A minibinder at the strand edge of a phage tail fiber assembly protein

The starting design is a 68-residue minibinder that lays its last strand alongside a strand of its target, a tail fiber assembly protein from unclassified Caudoviricetes. All structures and binding outcomes described here are computed predictions, and none comes from an assay.

The target sequence, possibly a single domain of the protein: MAITCTWSVSDMQHTDATGGVFLVYWSCVAASDGTPSYTATEGGKLRCEPDPSAPGYIAYADLTEADVLGWVYNSLIEGDETAAEAKARVEADRTAKVQGQIDRAATTASGVPWSTDPEIVGPVE

The starting binder: EEEVEIEEELDFEELYDLAEKILNGEIPRREYRARFRAREGEARIYEDDDEVIIVVETDNGDYILRVR

Backbone model:
Amino acid sequence: MAITCTWSVSDMQHTDATGGVFLVYWSCVAASDGTPSYTATEGGKLRCEPDPSAPGYIAYADLTEADVLGWVYNSLIEGDETAAEAKARVEADRTAKVQGQIDRAATTASGVPWSTDPEIVGPVE
Amino acid sequence: EEEVEIEEELDFEELYDLAEKILNGEIPRREYRARFRAREGEARIYEDDDEVIIVVETDNGDYILRVR
């Protein structure tokens, strides 16, 4: 099974007068390509302080999802990481979670030996 | 310290609202536990440094949500 990580920004809020984005909802979803598809998500709600006078400010109409995801990666930095390393760490963690789900599904079964039809589980009266 | 159990079932929006209250100091900075409304599951809410982390475990999905 292959596991793919997909990053996205599902919503943002901005101040109408300035276009400054102050809130970002984001996610990273690891998903397996089989049926069933196993998934593991890391996401969040990132509060921003937009500054139109700052170097590198991007007007609301010019923003891309990639630009906003850049802010997300920066917010995830731990210790001496770069943003790219933080991104990779989250991807690796979510991928490992999905791999664990796959492994558990491959080695685990459920049910009781005295039932021949799971839809009729329970006392028969 | 011990977790605080929230009696109500909460959805994602309500979990985010709870996290904001913890960050703002409107409720005590403790660990919380709640049932998840959207599907059978459980949420744990705790702080880590300058953020609040929501962990939701369900029967077919797992979520780590960071609020800062």

Binder residues Asp62, Ile64, Arg66 and Arg68 form backbone hydrogen bonds along the target strand from Thr41 to Arg47. Salt bridges join binder Asp62 to target Arg94, on a neighboring helix, and binder Arg66 to target Glu42. From the binder's first helix, Tyr16 rests against target Lys45, while Glu20 pairs with target Lys45 and Arg47. Each variant below carries substitutions in the reference, the best binder up to that point.

With Glu20 to Phe, Arg66 to Gln and Arg68 to Tyr, predicted binding is far worse than that of the starting design. The variant cannot be placed reliably on the target. It gives up the charges that paired with target Glu42, Lys45 and Arg47, a plausible cause of the loss.

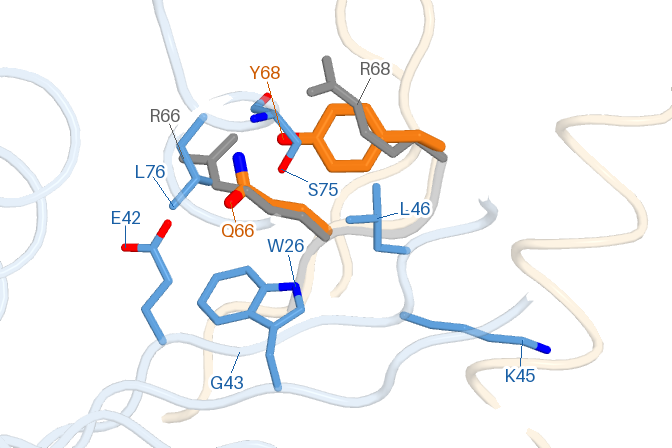
Arg66 to Gln and Arg68 to Tyr, overlaid on the earlier pose near target Glu42, Lys45 and Leu46, with old side chains gray, new ones orange and target residues blue. In every panel, a dashed line is a polar contact in that particular model; the text counts only contacts that most of the models share.

The variant with Asp62 to Gln and Arg66 to Lys looks like an improvement in the predictions and becomes the reference. Gln62 replaces the salt bridge to target Arg94 with a hydrogen bond and still lies against target Lys97. Lys66 preserves the bridge to target Glu42. A longer, neutral side chain may suit position 62, although either substitution could be responsible.

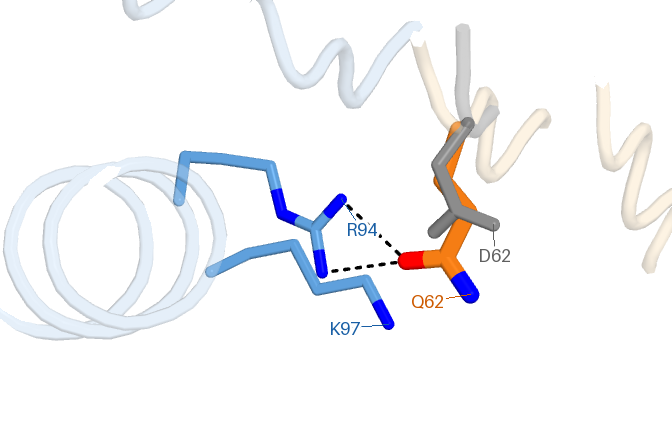
Asp62 to Gln beside target Arg94 and Lys97.

Changing Lys66 to Phe and Arg68 to Gln leaves expected binding about the same, and the reference stands. Phe66 lies against target Glu42 in place of the salt bridge, keeping its backbone bonds. The terminal Gln68 still bonds to target Lys45 and Arg47 but loses target Leu46 and Ser75. Neither positive charge appears essential.

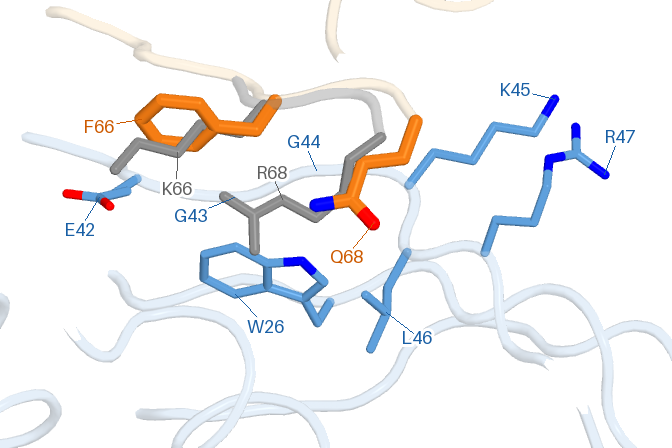
Lys66 to Phe and Arg68 to Gln along the target strand from Glu42 to Arg47.

For Tyr16 to His with Gln62 to Val, predicted affinity drops sharply, and no dependable complex emerges. In the reference, Tyr16 covers target Tyr25, Gly44 and Lys45. Histidine offers a smaller ring, and valine cannot supply the side-chain hydrogen bond to target Arg94, so both may contribute.

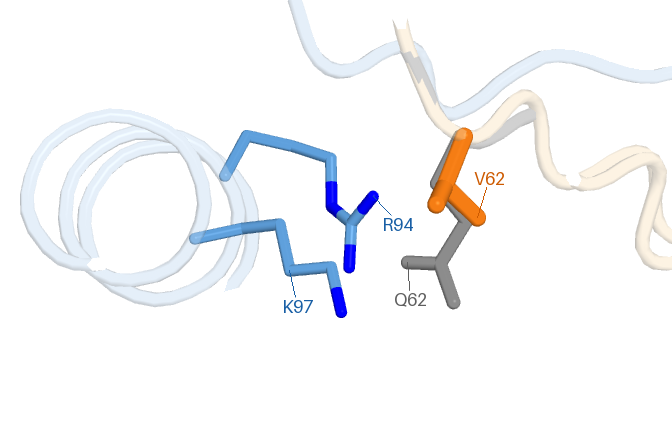
Gln62 to Val, overlaid on the earlier pose beside target Arg94 and Lys97.

After Gln62 to Arg and Lys66 to Met, computed binding is much weaker than that of the reference, and the binder's placement is uncertain. Arg62 would bring positive charge close to target Arg94 and Lys97, which suggests repulsion. Met66 forfeits the bridge to target Glu42, though the earlier Phe66 variant tolerates that loss.

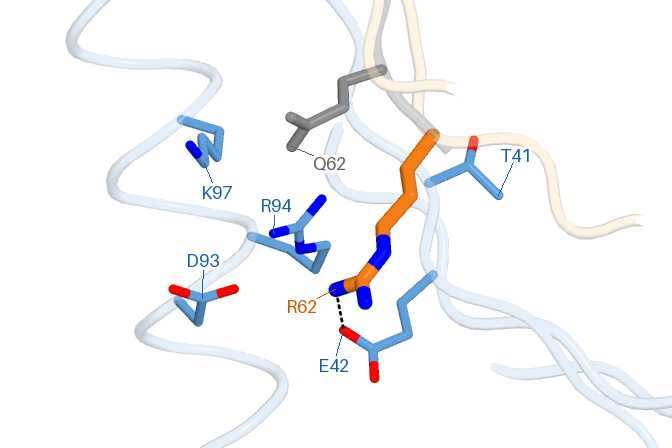
Gln62 to Arg near target Asp93, Arg94 and Lys97.

The variant with Val67 to Trp and Arg68 to Gln is a predicted step forward and becomes the reference. Where valine meets only target Lys45, the broad indole spreads over target Tyr25, Gly44 and Lys45, plausibly using the room that glycine leaves. Gln68 exchanges a hydrogen bond to the backbone of target Ser75 for one to that of Arg47. Elsewhere, binder Gln62 gains backbone pairing with target Thr39, and binder Tyr16 leaves target Lys45.

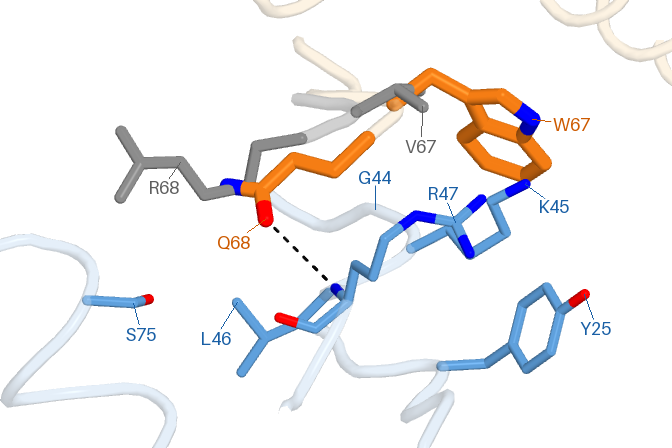
Val67 to Trp and Arg68 to Gln with target Tyr25, Gly44, Lys45 and Arg47.

Changing Gly61 to Phe and Lys66 to Arg is expected to weaken binding greatly. Gly61, at the start of the pairing strand, only grazes target Thr39 and Gln101, whereas Phe61 presses against Thr39. Arg66 retains the bridge to target Glu42, which binder Ile64 now also touches. These contacts do not explain the loss, though a bulky residue may fit poorly where glycine sits.

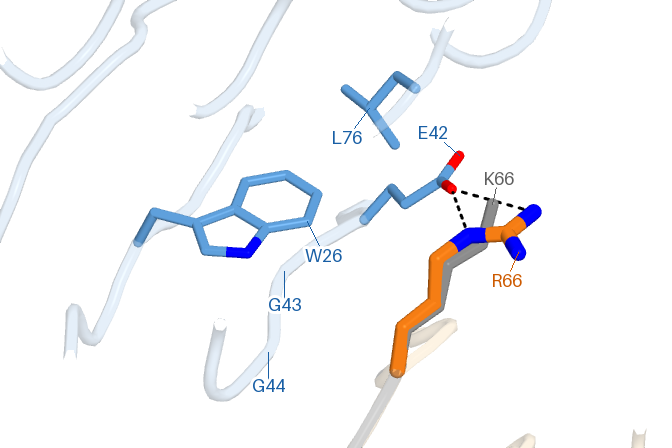
Lys66 to Arg near target Trp26, Glu42 and Leu76.

For Gln62 to Glu, Ile64 to Lys and Trp67 to Val, predicted affinity goes down. Glu62 gains salt bridges to target Arg94 and Lys97 but loses backbone pairing with target Thr39. Lys64 contacts target Glu42 instead of Arg94, and Val67 scarcely reaches target Lys45. The new charge pairs apparently cannot make up for lost packing and hydrogen bonds at both ends of the strand.

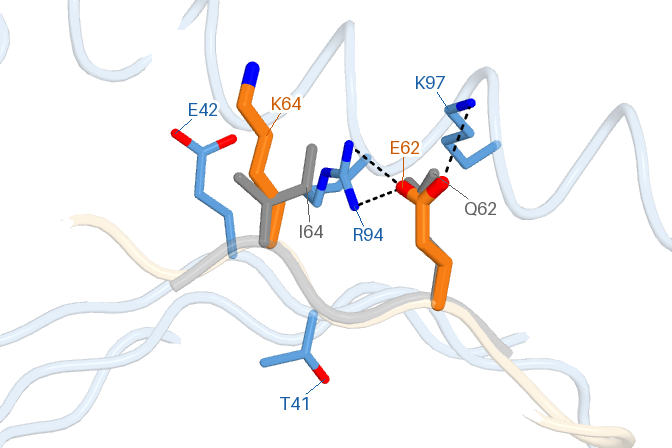
Gln62 to Glu and Ile64 to Lys beside target Glu42, Arg94 and Lys97.

With the binder's own Glu42 to Asn, Gln62 to Glu and Gln68 to Arg, modelled binding is worse than that of the reference. Binder position 42 has no lasting contact in either form. Glu62 again bridges to target Arg94 and Lys97, while Arg68 bonds to the backbone of target Ser75 instead of Arg47. Once more, added salt bridges come with no net benefit.

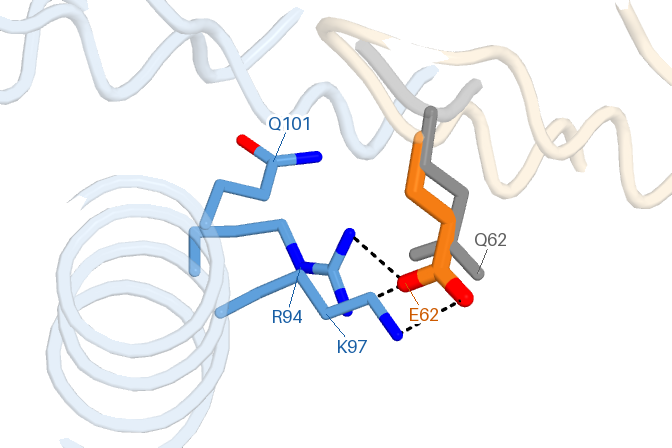
Gln62 to Glu with target Arg94, Lys97 and Gln101.

The variant with Lys66 to Tyr and Gln68 to Asp looks like a large step backward in the predictions. The binder shifts, neither new residue holds a steady contact, and binder Ile64 leaves target Arg94. Their backbone pairing with target Gly43 and Lys45 is thus gone. Since an aromatic residue is tolerated at 66 in an earlier variant, the short, acidic Asp68 is a reasonable suspect.

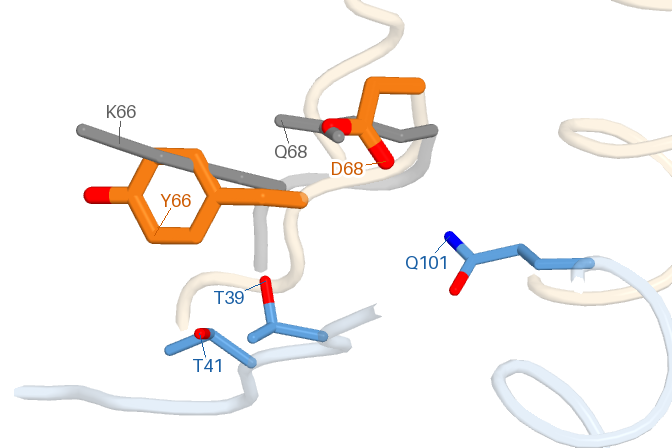
Lys66 to Tyr and Gln68 to Asp, with the old binder overlaid on the new pose and target Thr39, Thr41 and Gln101 drawn.

Changing Glu57 to Leu, Gly61 to Phe and Tyr63 to Gln makes predicted binding far worse, leaving no trustworthy arrangement of the two chains. Glu57, on the preceding strand, only brushes target Lys97 in the reference. Bulk at 61, or removal of the ring that rests on target Thr41, seems the likelier cause.

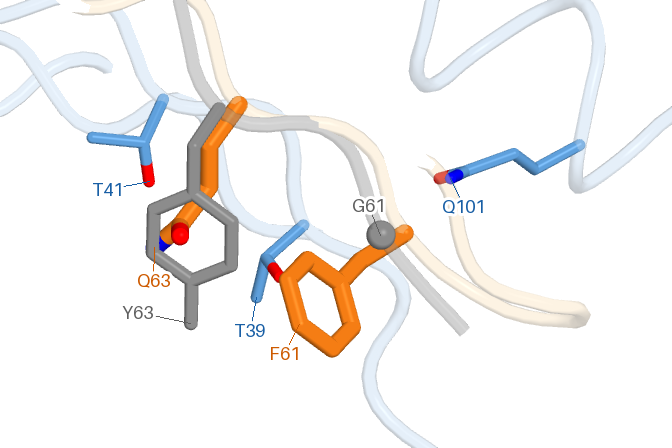
Gly61 to Phe and Tyr63 to Gln near target Thr39, Thr41 and Gln101.

For Glu57 to Lys with Trp67 to Arg, predicted affinity falls steeply, and the binding mode is unresolved. Both substitutions add positive charge near a target lysine, Lys97 and Lys45 respectively. Repulsion may therefore compound the loss of the indole from target Tyr25 and Gly44.

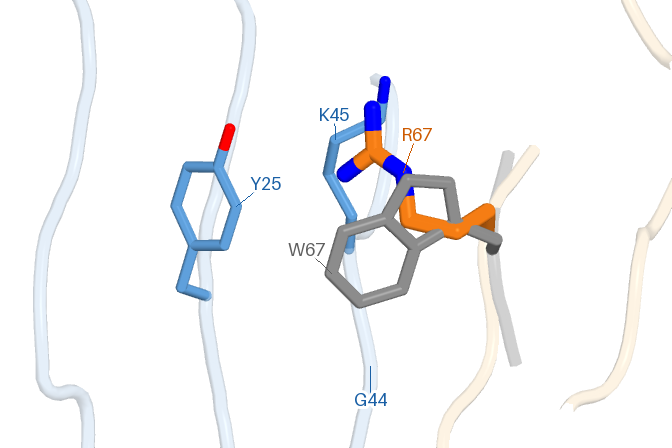
Trp67 to Arg, overlaid on the earlier pose by target Tyr25, Gly44 and Lys45.

After Glu20 to Arg, Gly61 to Lys and Tyr63 to Leu, computed binding is far below that of the reference, with no reliable placement. Arg20 reverses the charge that pairs with target Lys45. The variant also enlarges position 61 and takes the aromatic ring away from target Thr41, and any of these changes could matter.

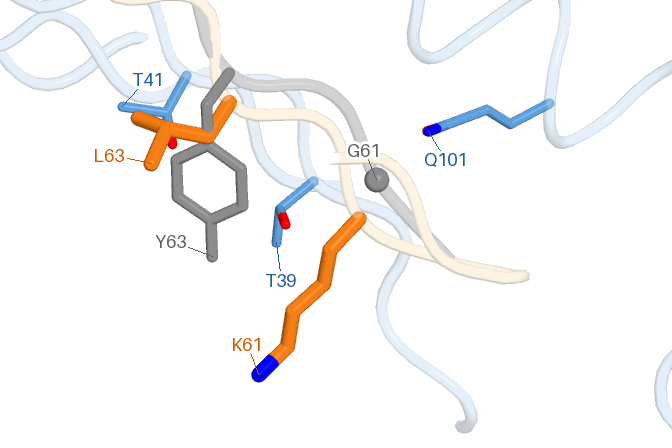
Gly61 to Lys and Tyr63 to Leu near target Thr39, Thr41 and Gln101.

The variant with Gly61 to Leu, Gln62 to Tyr and Lys66 to Asn is a large predicted setback and finds no convincing seat on the target. Larger residues at 61 and 62 may crowd the space between target Thr39 and the helix bearing Arg94, while Asn66 cannot form a salt bridge to target Glu42.

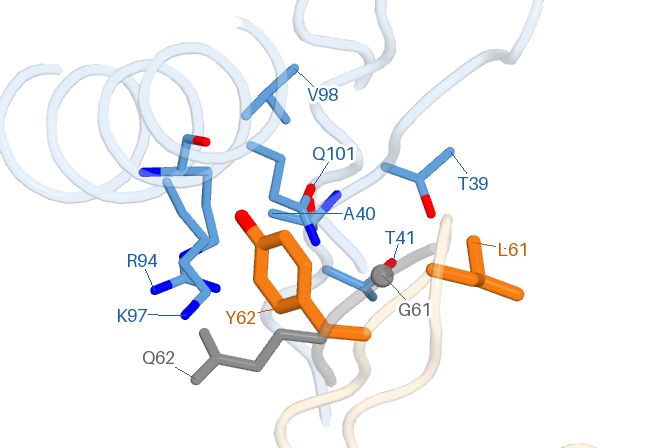
Gly61 to Leu and Gln62 to Tyr, overlaid on the earlier pose near target Thr39, Arg94, Lys97 and Gln101.

Changing Ile64 to Leu and Leu65 to Phe makes little difference to expected binding, and neither is kept. In the middle of the strand, Leu64 preserves the backbone bonds while leaning on target Glu42 instead of Arg94. Phe65 extends the contact at target Gly43 to Thr41 and Gly44. This stretch seems to accept other hydrophobic shapes without rewarding the wider contact.

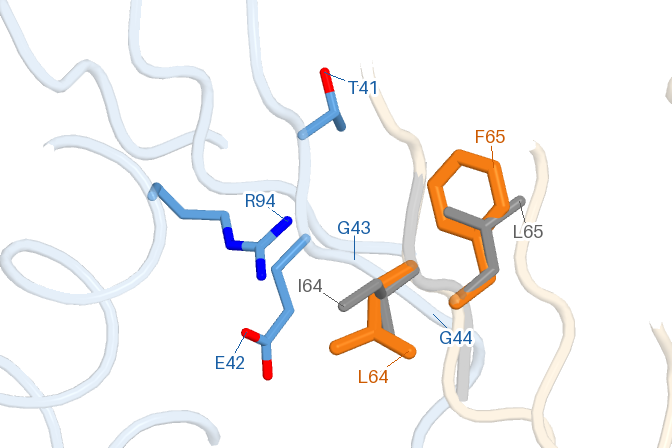
Ile64 to Leu and Leu65 to Phe with target Thr41 through Gly44 and Arg94.

For Gly61 to Thr with Ile64 to Asn, predicted affinity declines. Thr61 adds a hydrogen bond to target Thr39, and Asn64 keeps the backbone pairing but touches target Glu42 instead of Arg94. Asparagine is less hydrophobic than isoleucine and generally less suited to a strand, which may outweigh the new bond. Branching at 61 may also carry a cost.

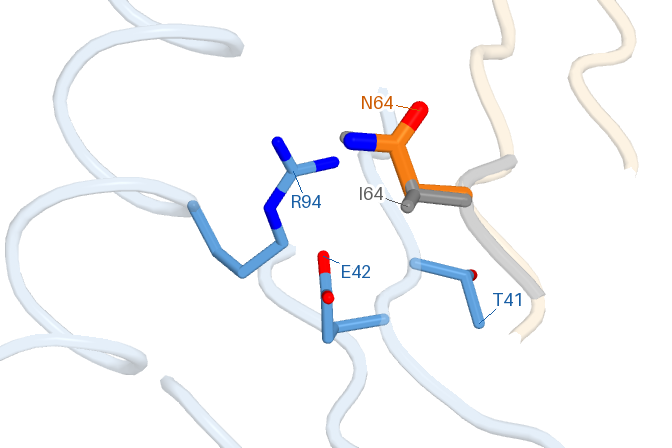
Ile64 to Asn beside target Thr41, Glu42 and Arg94.

With Gly61 to Ala and Lys66 to Phe, modelled binding is better than that of the reference, and both are carried forward. Ala61, like glycine, only skims target Thr39 and Gln101. Phe66 trades the salt bridge for packing against target Glu42. Binder Asn60 gains a hydrogen bond to the backbone of target Ser37, while binder Ile64 loses touch with target Arg94. Both new residues may steady the strand, but the contacts give no clear explanation.

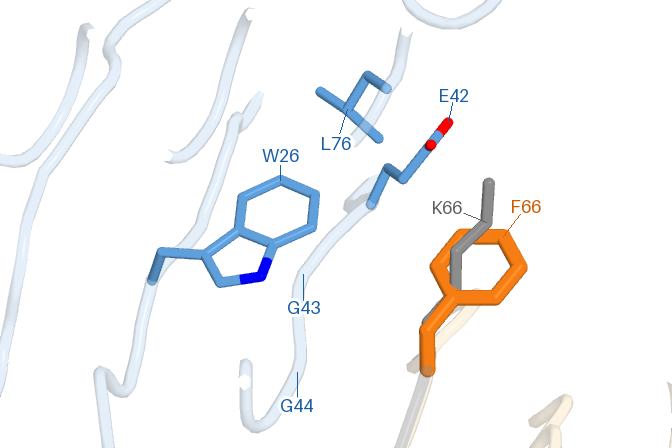
Lys66 to Phe near target Trp26, Glu42 and Leu76.

The variant with Glu20 to Met and Ile64 to Asn looks far worse in the predictions, and its position on the target is unsettled. Met20 cannot form the salt bridge to target Lys45, and Asn64 may again weaken the strand where it pairs with target Thr41 and Gly43.

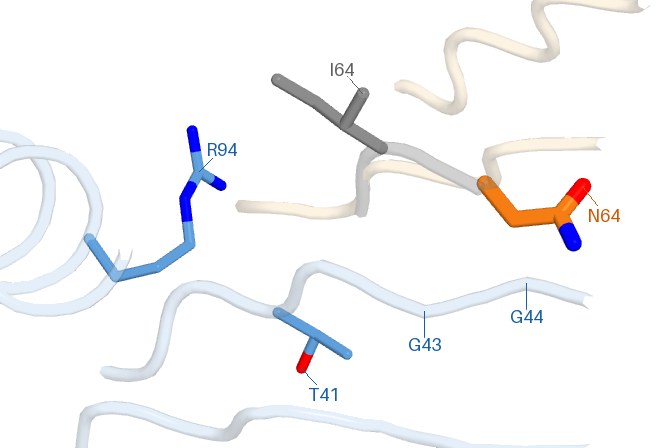
Ile64 to Asn with target Thr41, Gly43, Gly44 and Arg94.

Changing Arg37 to Lys, Arg39 to Pro and Asn60 to Leu, all in binder loops, improves predicted binding, and the substitutions are kept. Leu60 gives up the hydrogen bond to target Ser37 but adds target Pro36 to its contact with Tyr38, retaining backbone pairing with Thr39. A nonpolar side chain plausibly suits these rings. Binder positions 37 and 39 make no persistent contact before or after, though they could act through the fold.

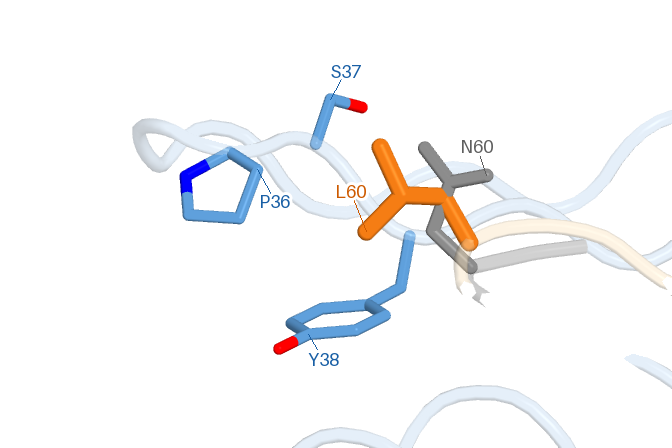
Asn60 to Leu beside target Pro36, Ser37 and Tyr38.

This last variant is the best overall, with a confidently modelled interface and predicted binding far better than at the start. It carries Lys37, Pro39, Leu60, Ala61, Gln62, Phe66, Trp67 and Gln68.

The final binder: EEEVEIEEELDFEELYDLAEKILNGEIPRREYRARFKAPEGEARIYEDDDEVIIVVETDLAQYILFWQ

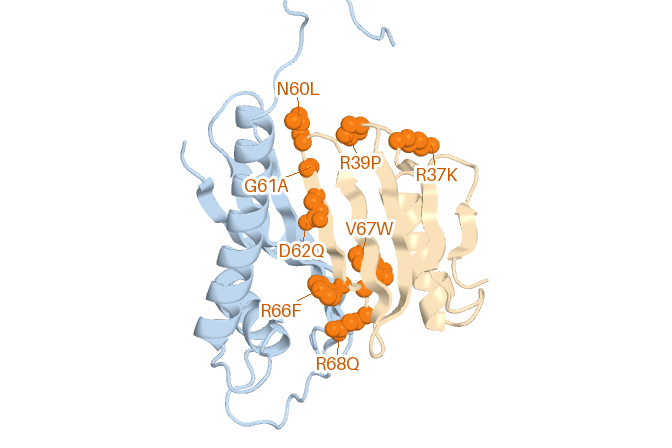
The final complex, with the target pale blue, the binder pale orange and side chains that differ from the start as orange spheres.

The predictions favor a binder whose residues 60 to 68 pair backbone to backbone with the target strand running from Thr39 toward Arg47. Because every variant combines substitutions, the preferences at single positions are inferences. Nonpolar packing is favored near both ends, with leucine at 60 against target Pro36 and Tyr38, and tryptophan at 67 over target Tyr25, Gly44 and Lys45. Between them, the favored pattern is a small residue at 61, glutamine at 62 toward target Arg94, tyrosine at 63 on target Thr41, and hydrophobic residues at 64 and 65. Position 66 needs no charge and does well with phenylalanine, glutamine suits 68, and glutamate at 20 supplies a salt bridge to target Lys45.

The predictions disfavor variants that put bulk at 61, a polar side chain at 64 or aspartate at 68, that remove binder Glu20 or Trp67, or that bring positive charge toward target Lys45, Arg94 and Lys97. Along the strand itself, they favor intact backbone pairing and well-placed packing over additional salt bridges.